# Minibinder mutations against an alphaproteobacterial toluene tolerance protein

Target sequence: MQKIISDTYDVERMLFLIIGESWKVSEDKPRANLKKVFEEYIANNYIRRFSSIKKLEFDKLNIKKVSNNYLMAKTKLIINSNDEVALSYLLNQTNKNWKIFDVLIDGSISEIATKKSEFKSFTKENDLRPLLEALKKKNSMLLKN

Starting binder, 69 residues: MSEEIELMEKKFEKLLESLKDPSLAKVIKVILGPMREIYSYLAKNLGIDPEEFWKSLIKAVEEFVKENQ

Computed backbone of the complex, before any changes:
């Protein structure tokens, strides 16, 4: 799972959007460590979210170019024949590679905004270690399920 | 089960190859990549049949291809 997340998600852009200046001013090695653990976190959330689903159907696909380097891909998932979840993927293009940097749930609930709020208490200027430790704990808790 | 899934995967790939804009095919693969991988994992390890997922995905991609020819 982590490999496919690394290939499809722009995790560096996501971390910049979530923790801002703390990401920008940090050194390469702390950034690489946090990136790896955050990729694991995304992967583990996929595993947990899908582990209770007995039936998943894909409905509708729409792609809109917002600009040359930004597009939105919209889809709907039907879960266990009854529940619908609308997903909007925001993608940016870097070096001719499209990668996901945000997912909007039901058209309005941004994963970036949710994580920015959730991680606020672990975000310190010039120190990625509190967030790194918090994500390692979250990953350990996700794997126990 | 896996033979039917392999045929549906091949059909999916052919549908994507039919798109005139190869960037759209890339985007579709990117948004579906994690979902396909986790559902493959669950099907293999928990015995869940992904047939409805693949059937519905192929239908949605067919409609997308028609709209973007």
């Amino acid at each position: 799972m982590q490999k496919i997340i690394s290939d499809t998600y722009d995790v560096e852009r996501m971390l910049f959007l979530i923790i801002g200046e703390s990401w920008k001013v940090s050194e390469d090695k702390p950034r690489a460590n946090l990136k790896k653990v955050f990729e694991e976190y995304i992967a583990n959330n996929y595993i947990r979210r899908f582990s209770s689903i007995k039936k998943l159907e894909f409905d509708k696909l729409n792609i809109k170019k917002v600009s040359n380097n930004y597009l939105m891909a919209k889809t709907k998932l039907i879960i266990n024949s009854n529940d619908e979840v609308a997903l909007s993927y925001l993608l940016n293009q870097t070096n001719k590679n499209w990668k996901i940097f945000d997912v909007l749930i039901d058209g309005s609930i941004s994963e970036i905004a949710t994580k920015k709020s959730e991680f606020k208490s672990f975000t310190k200027e010039n120190d990625l270690r509190p967030l790194l430790e918090a994500l390692k704990k979250k990953n350990s808790m996700l794997l126990k399920n | 089960m896996s033979e039917e899934i392999e045929l549906m995967e091949k059909k999916f790939e052919k549908l994507l190859e039919s798109l005139k804009d190869p960037s759209l095919a890339k985007v579709i693969k990117v948004i579906l990549g994690p979902m396909r991988e986790i559902y493959s994992y669950l099907a293999k390890n928990l015995g869940i049949d992904p047939e409805e997922f693949w059937k519905s995905l192929i239908k949605a991609v067919e409609e997308f291809v028609k709209e973007n020819q």

The site was a largely hydrophobic surface formed by target helices (I4, T8, Y46, F50) and strands (L56, F58, L61, I63, Y89, L91). The binder's second helix lay across both, and its third ran beside target residues 55–63. All structures and binding outcomes here were computed, and none was measured. Each design was made from, and compared with, the best one so far, called the parent.

## 1. F53→A, F64→Y

Binder F53 lay against target L56 and F58, sharing a backbone hydrogen bond with L56, while binder F64 touched L61 and I63. Predicted affinity was essentially unchanged. The binder adopted a different pose, with A53 grazing target D7 and Y64 on M1 and I4, so the comparison revealed little about the original contacts.

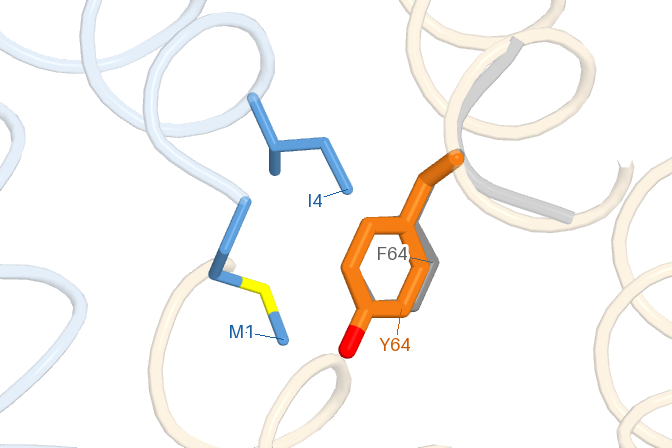
F64→Y near target M1 and I4, with the parent overlaid on the new pose (old side chain gray, new orange, target blue). Dashes in these pictures mark polar contacts in a single prediction; the text counts only contacts that most of the models share.

## 2. D21→S, V30→I

Binder D21 had no stable partner, and V30 sat among target T8, L91 and I100. The modelled interface deteriorated sharply. S21 found no partner either, while I30 added target W98 and binder E52 gained a salt bridge to K55. These extra contacts did not explain the loss.

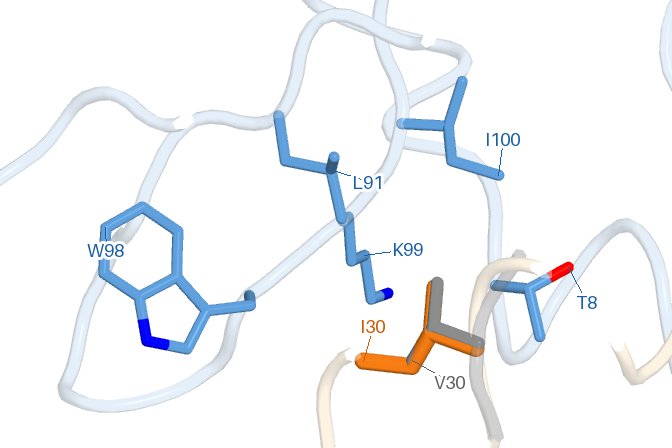
V30→I among target T8, L91, W98 and I100.

## 3. I28→M, F64→I

Binder I28 and F64 both covered target L61 and I63. This design was predicted to bind more weakly. The pose shifted, M28 only brushed the pair, and I64 reached L61 alone, probably leaving this hydrophobic patch less well buried.

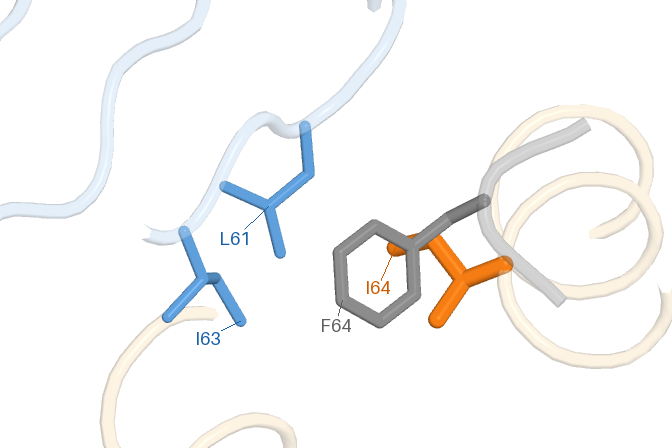
F64→I beside target L61 and I63.

## 4. I31→Q, L42→G, E52→D

Binder I31 nestled against target A73, Y89 and L91, L42 against F50 and S51, and E52 against K55, near the like-charged E57. A large predicted loss followed, and the binder could not be placed reliably. A polar amide in a hydrophobic hollow and a helix-weakening glycine were both plausible causes.

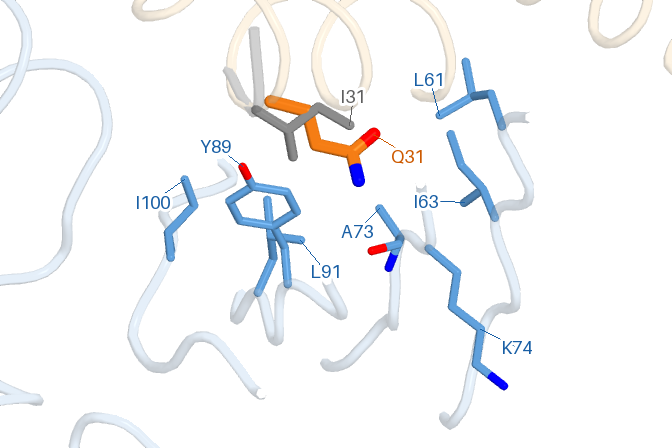
I31→Q overlaid on the parent's pose, near target A73, Y89 and L91.

## 5. E52→S, S56→E, F64→Y

Binder E52 touched target K55, S56 hydrogen-bonded to the F58 backbone, and F64 rested on L61 and I63. Predicted affinity fell. Y64 kept both partners, but S52 had none, and binder L57 left target F58. E56 lost the hydrogen bond and brought a negative charge beside target E57, a likely source of repulsion.

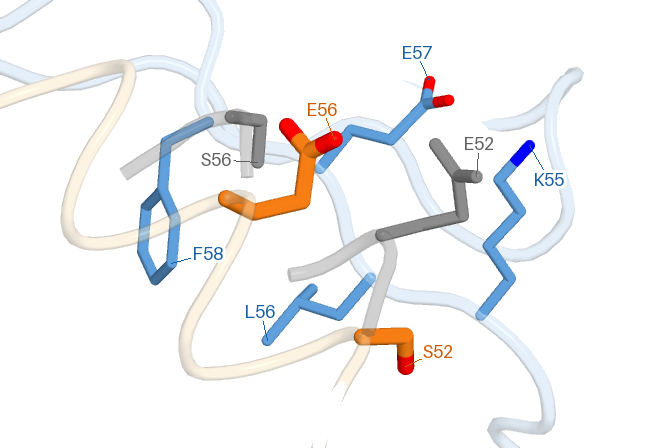
S56→E and E52→S along target K55, L56, E57 and F58.

## 6. V27→L, I31→L

Binder V27 contacted target I63, L71, L91 and W98, and I31 contacted A73, Y89 and L91. The pair of leucines was predicted to bind worse. L27 retained only I63 and L71, while L31 traded Y89 for those same two residues. Hydrophobicity was conserved, so side-chain shape probably mattered here.

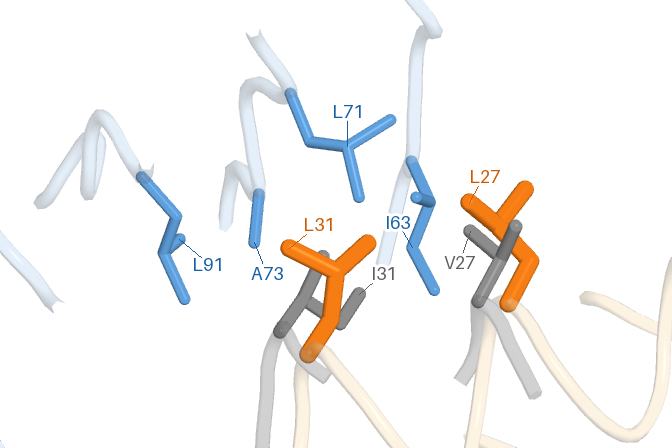
I31→L and V27→L near target I63, L71, A73 and L91, with the parent overlaid on the new pose.

## 7. V30→A, L32→F, S56→D

Binder V30 met target T8, L91 and I100, L32 leaned on F58, and S56 bonded to the F58 backbone. Predicted affinity dropped steeply. F32 still touched F58, but A30 reached only T8, and D56 replaced the hydrogen bond with a like charge near target E57. Lost packing and repulsion may both have contributed.

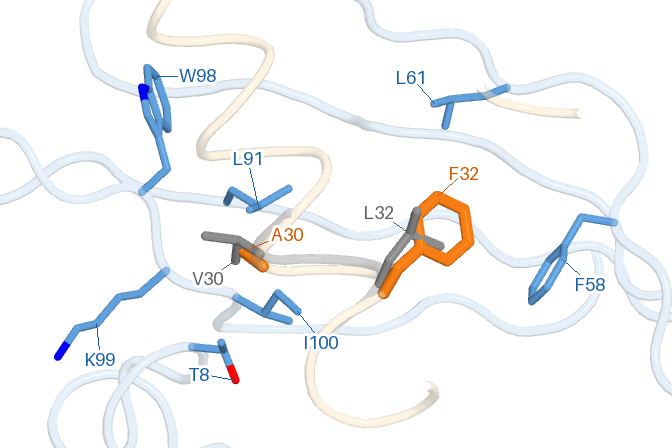
V30→A and L32→F with target T8, F58, L91 and I100.

## 8. S56→T, L57→I, F64→V

Binder S56 and L57 both engaged target F58, and F64 spanned L61 and I63. The modelled interface deteriorated. T56 preserved the backbone hydrogen bond and I57 stayed on F58, but V64 lost I63. Shorter reach may have hurt, as may three β-branched residues in one helix.

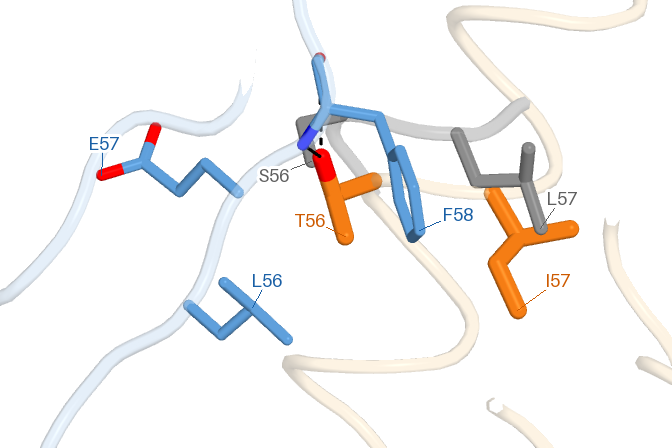
S56→T and L57→I beside target L56, E57 and F58.

## 9. I31→L, E37→W

Binder I31 lay on target A73, Y89 and L91, and E37 on M1 and I4. The design was predicted to bind much more weakly, and no dependable pose emerged. L31 had allowed a pose in design 6, which cast some suspicion on the bulky tryptophan, though the accompanying mutations differed.

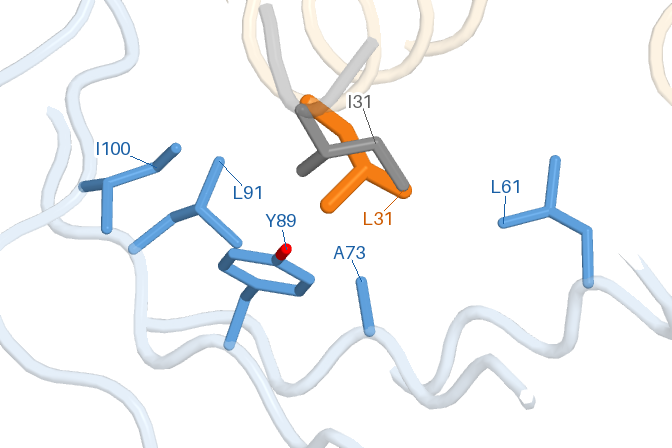
I31→L near target A73, Y89 and L91.

## 10. D21→Q, S56→W

Binder D21 lacked a steady contact, whereas S56 sat close against target E57 and F58. The result was a large predicted loss, with the binder's placement uncertain. Tryptophan may have been too big for the space beside the strand, although the loop mutation could also have contributed.

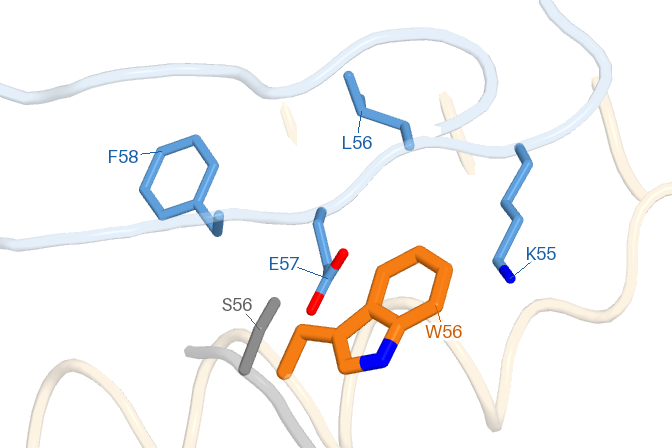
S56→W beside target K55, L56, E57 and F58.

## 11. M35→W, I48→L

Binder M35 touched target F50, L56 and L77, and loop residue I48 skimmed I53 and K54. This design was predicted to bind more tightly and became the parent. W35 kept methionine's partners, added target Y46, F58 and L87, and hydrogen-bonded to Y89. L48 settled onto I53 and K54, and binder Y41 reached I47. The indole probably filled a roomy pocket while satisfying its polar NH, but the two mutations were not tested apart.

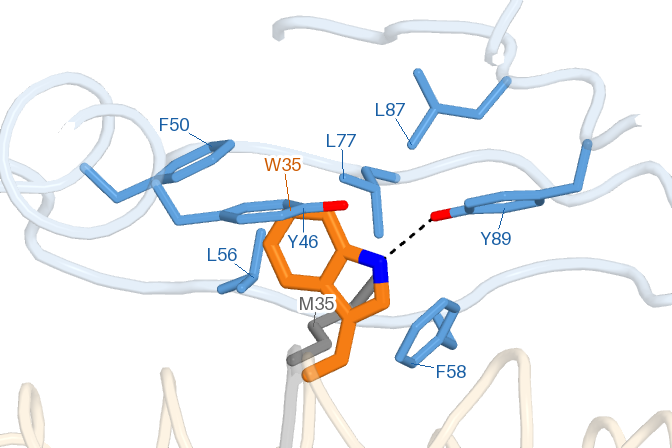
M35→W among target Y46, F50, L56, F58, L77, L87 and Y89.

## 12. V27→F, P34→E, L48→K

Binder V27 contacted target I63, L71 and W98, P34 contacted I4 and T8, and L48 contacted I53 and K54. Predicted affinity fell heavily, and the model gave no trustworthy pose. Phenylalanine could have crowded its site, glutamate could have been buried against hydrophobic residues, and lysine could have repelled target K54.

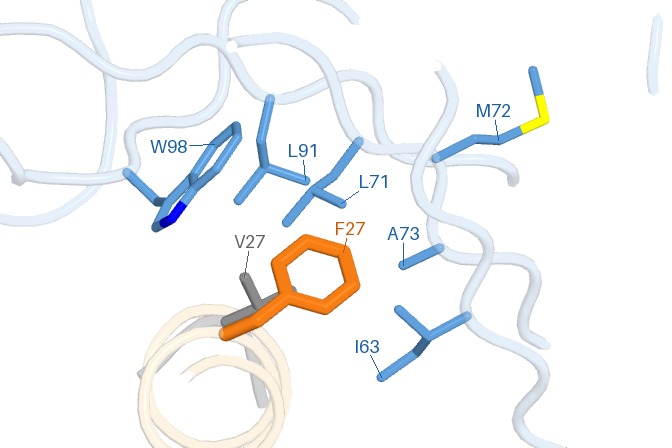
V27→F near target I63, L71, L91 and W98.

## 13. V30→D, F53→L, S56→T

Binder V30 rested on target T8, L91 and I100, F53 on L56 and F58, and S56 on E57 and F58. The modelled interface deteriorated greatly. T56 kept serine's contacts, L53 held only F58, and D30 only T8. A carboxylate facing target L91 and I100 would be costly to strip of water, making D30 the likeliest cause.

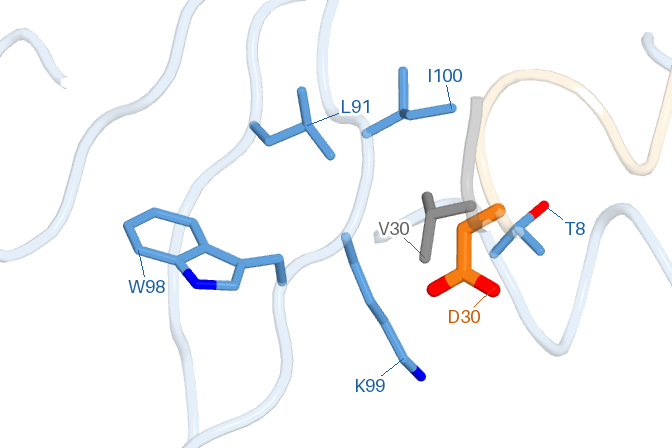
V30→D near target T8, L91 and I100.

## 14. S23→E, I58→V, F64→V

Binder S23 grazed target W98, binder I58 had no lasting contact, and F64 covered target L61 and I63. The outcome was a predicted loss. E23 hydrogen-bonded to target Q93 and W98, and V58 stayed out of contact. V64 again gave up I63, and binder W35 lost L87, so reduced packing may have outweighed the new bonds.

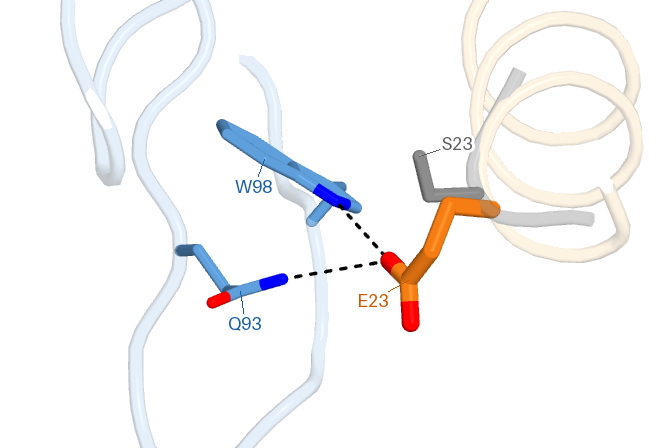
S23→E beside target Q93 and W98.

## 15. G33→A, I38→L, Y39→L

Binder G33 lay just within reach of target I4, I38 touched M1 and Y46, and Y39 touched L56. The modelled interface improved, and this design became the parent. A33 lightly touched I4 and T8, L38 moved onto F50, and L39 had no steady partner. Binder P34 exchanged target T8 for I5 and Y46, and S23 settled on W98. With contacts both gained and lost, the explanation may lie in the helix itself, since alanine and leucine favor helices more than the residues they replaced.

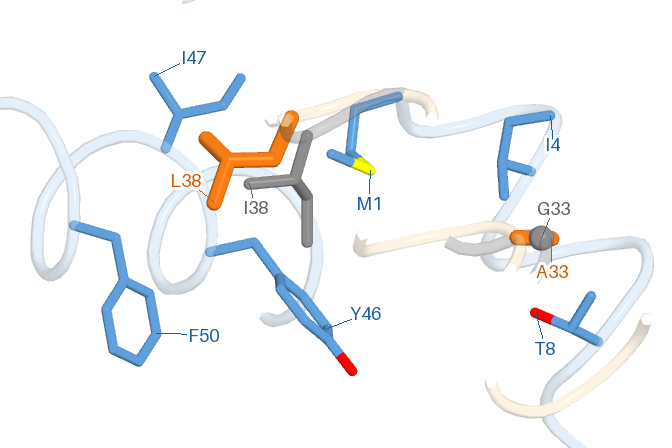
I38→L and G33→A near target M1, I4, T8, Y46 and F50.

## 16. E52→K, F53→S, A60→V

Binder E52 touched target K55, F53 lay on L56 and F58, and A60 brushed K60. The design was predicted to bind about as well as the parent. K52 swapped one like-charged neighbor, target E57, for another, K55. S53 lost the ring's packing but hydrogen-bonded to the L56 backbone, while V60 spread across target residues 58–61. Gains and losses may have cancelled.

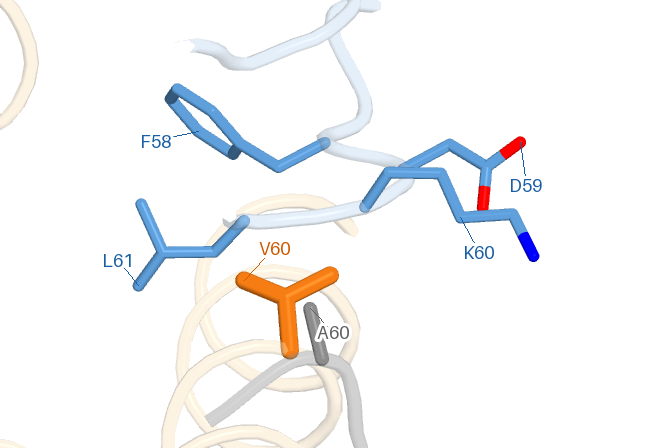
A60→V against target F58, D59, K60 and L61.

## 17. S23→E, S56→T

Binder S23 rested on target W98, and S56 bonded to the F58 backbone. Predicted affinity fell. E23 hydrogen-bonded to W98, while T56 switched its bond to the backbone of target L56. Binder D21 lost a salt bridge to K65, I31 lost I100, and W35 exchanged L87 for L56, suggesting a less favorable seating overall.

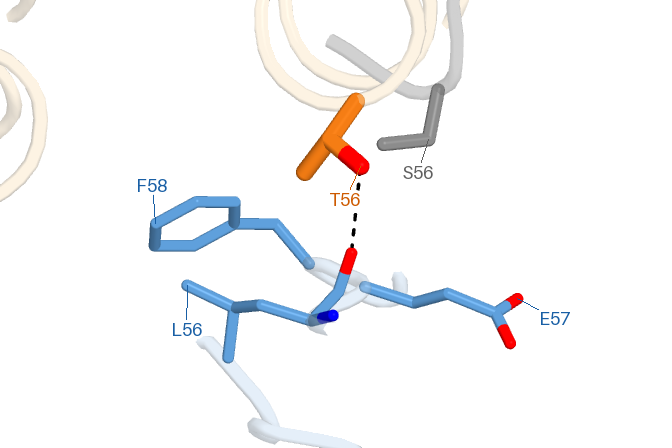
S56→T beside target L56, E57 and F58, with the parent overlaid on the new pose.

## 18. S23→E, L46→Y, S56→T

Binder S23 again started on target W98 and S56 on E57 and F58, while binder L46 skimmed S51. The modelled interface held level. E23 bonded to target Q93 and W98, and T56 kept the F58 backbone bond. Compared with design 17, the added tyrosine appeared to offset the loss, though its own faint contact with S51 did not explain how.

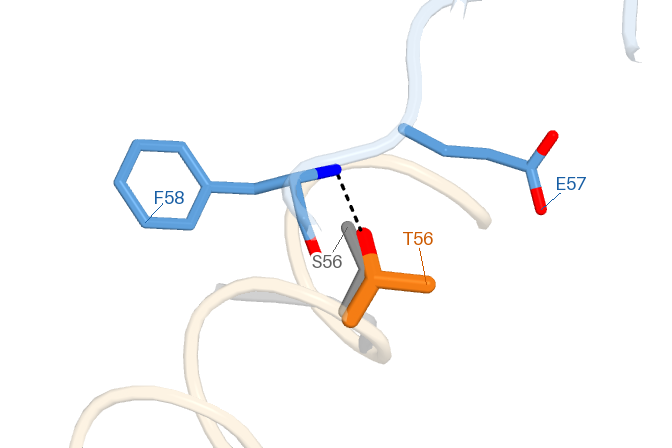
S56→T beside target E57 and F58.

## The resulting binder

Design 15 was the best overall, carrying M35→W and I48→L from design 11 along with G33→A, I38→L and Y39→L. It had a confidently modelled interface and was predicted to bind far better than the starting binder.

Final sequence: MSEEIELMEKKFEKLLESLKDPSLAKVIKVILAPWRELLSYLAKNLGLDPEEFWKSLIKAVEEFVKENQ

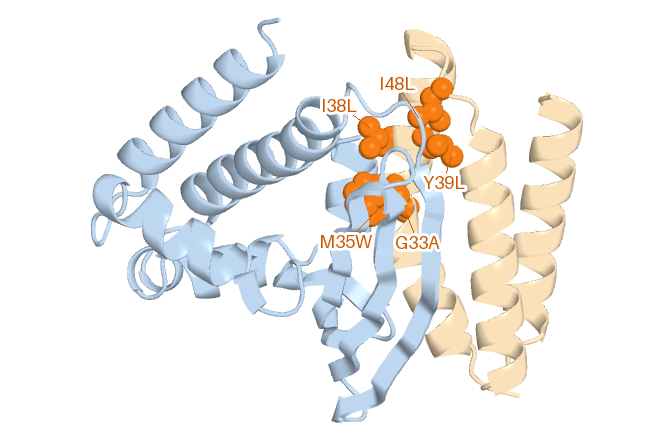
The final complex, with the target pale blue, the binder pale orange and the mutated side chains as orange spheres.

## What the predictions favor

The predictions favored a closely fitted hydrophobic face on the binder's second helix. Binder V27, V30 and I31 covered the target surface around I63, Y89, L91 and I100, and every design that altered one of them was predicted to bind worse. Position 35 accommodated tryptophan, which lay among target Y46, F50, L77 and L87 and hydrogen-bonded to Y89. Helix-friendly A33, L38 and L39 were favored as a group, and L48 suited the loop beside target I53 and K54.

On the third helix, the preference was for a small hydroxyl side chain at binder position 56, bonding to the target F58 backbone, and an aromatic at 64 to cover L61 and I63. Serine was the safer choice at 56, while F53 appeared more replaceable.

Changes to avoid were polar or charged groups at binder positions 30 and 31, extra bulk at 27, acidic or large residues at 56, and smaller aliphatic residues at 64. Because mutations always came in groups, these preferences remained inferences.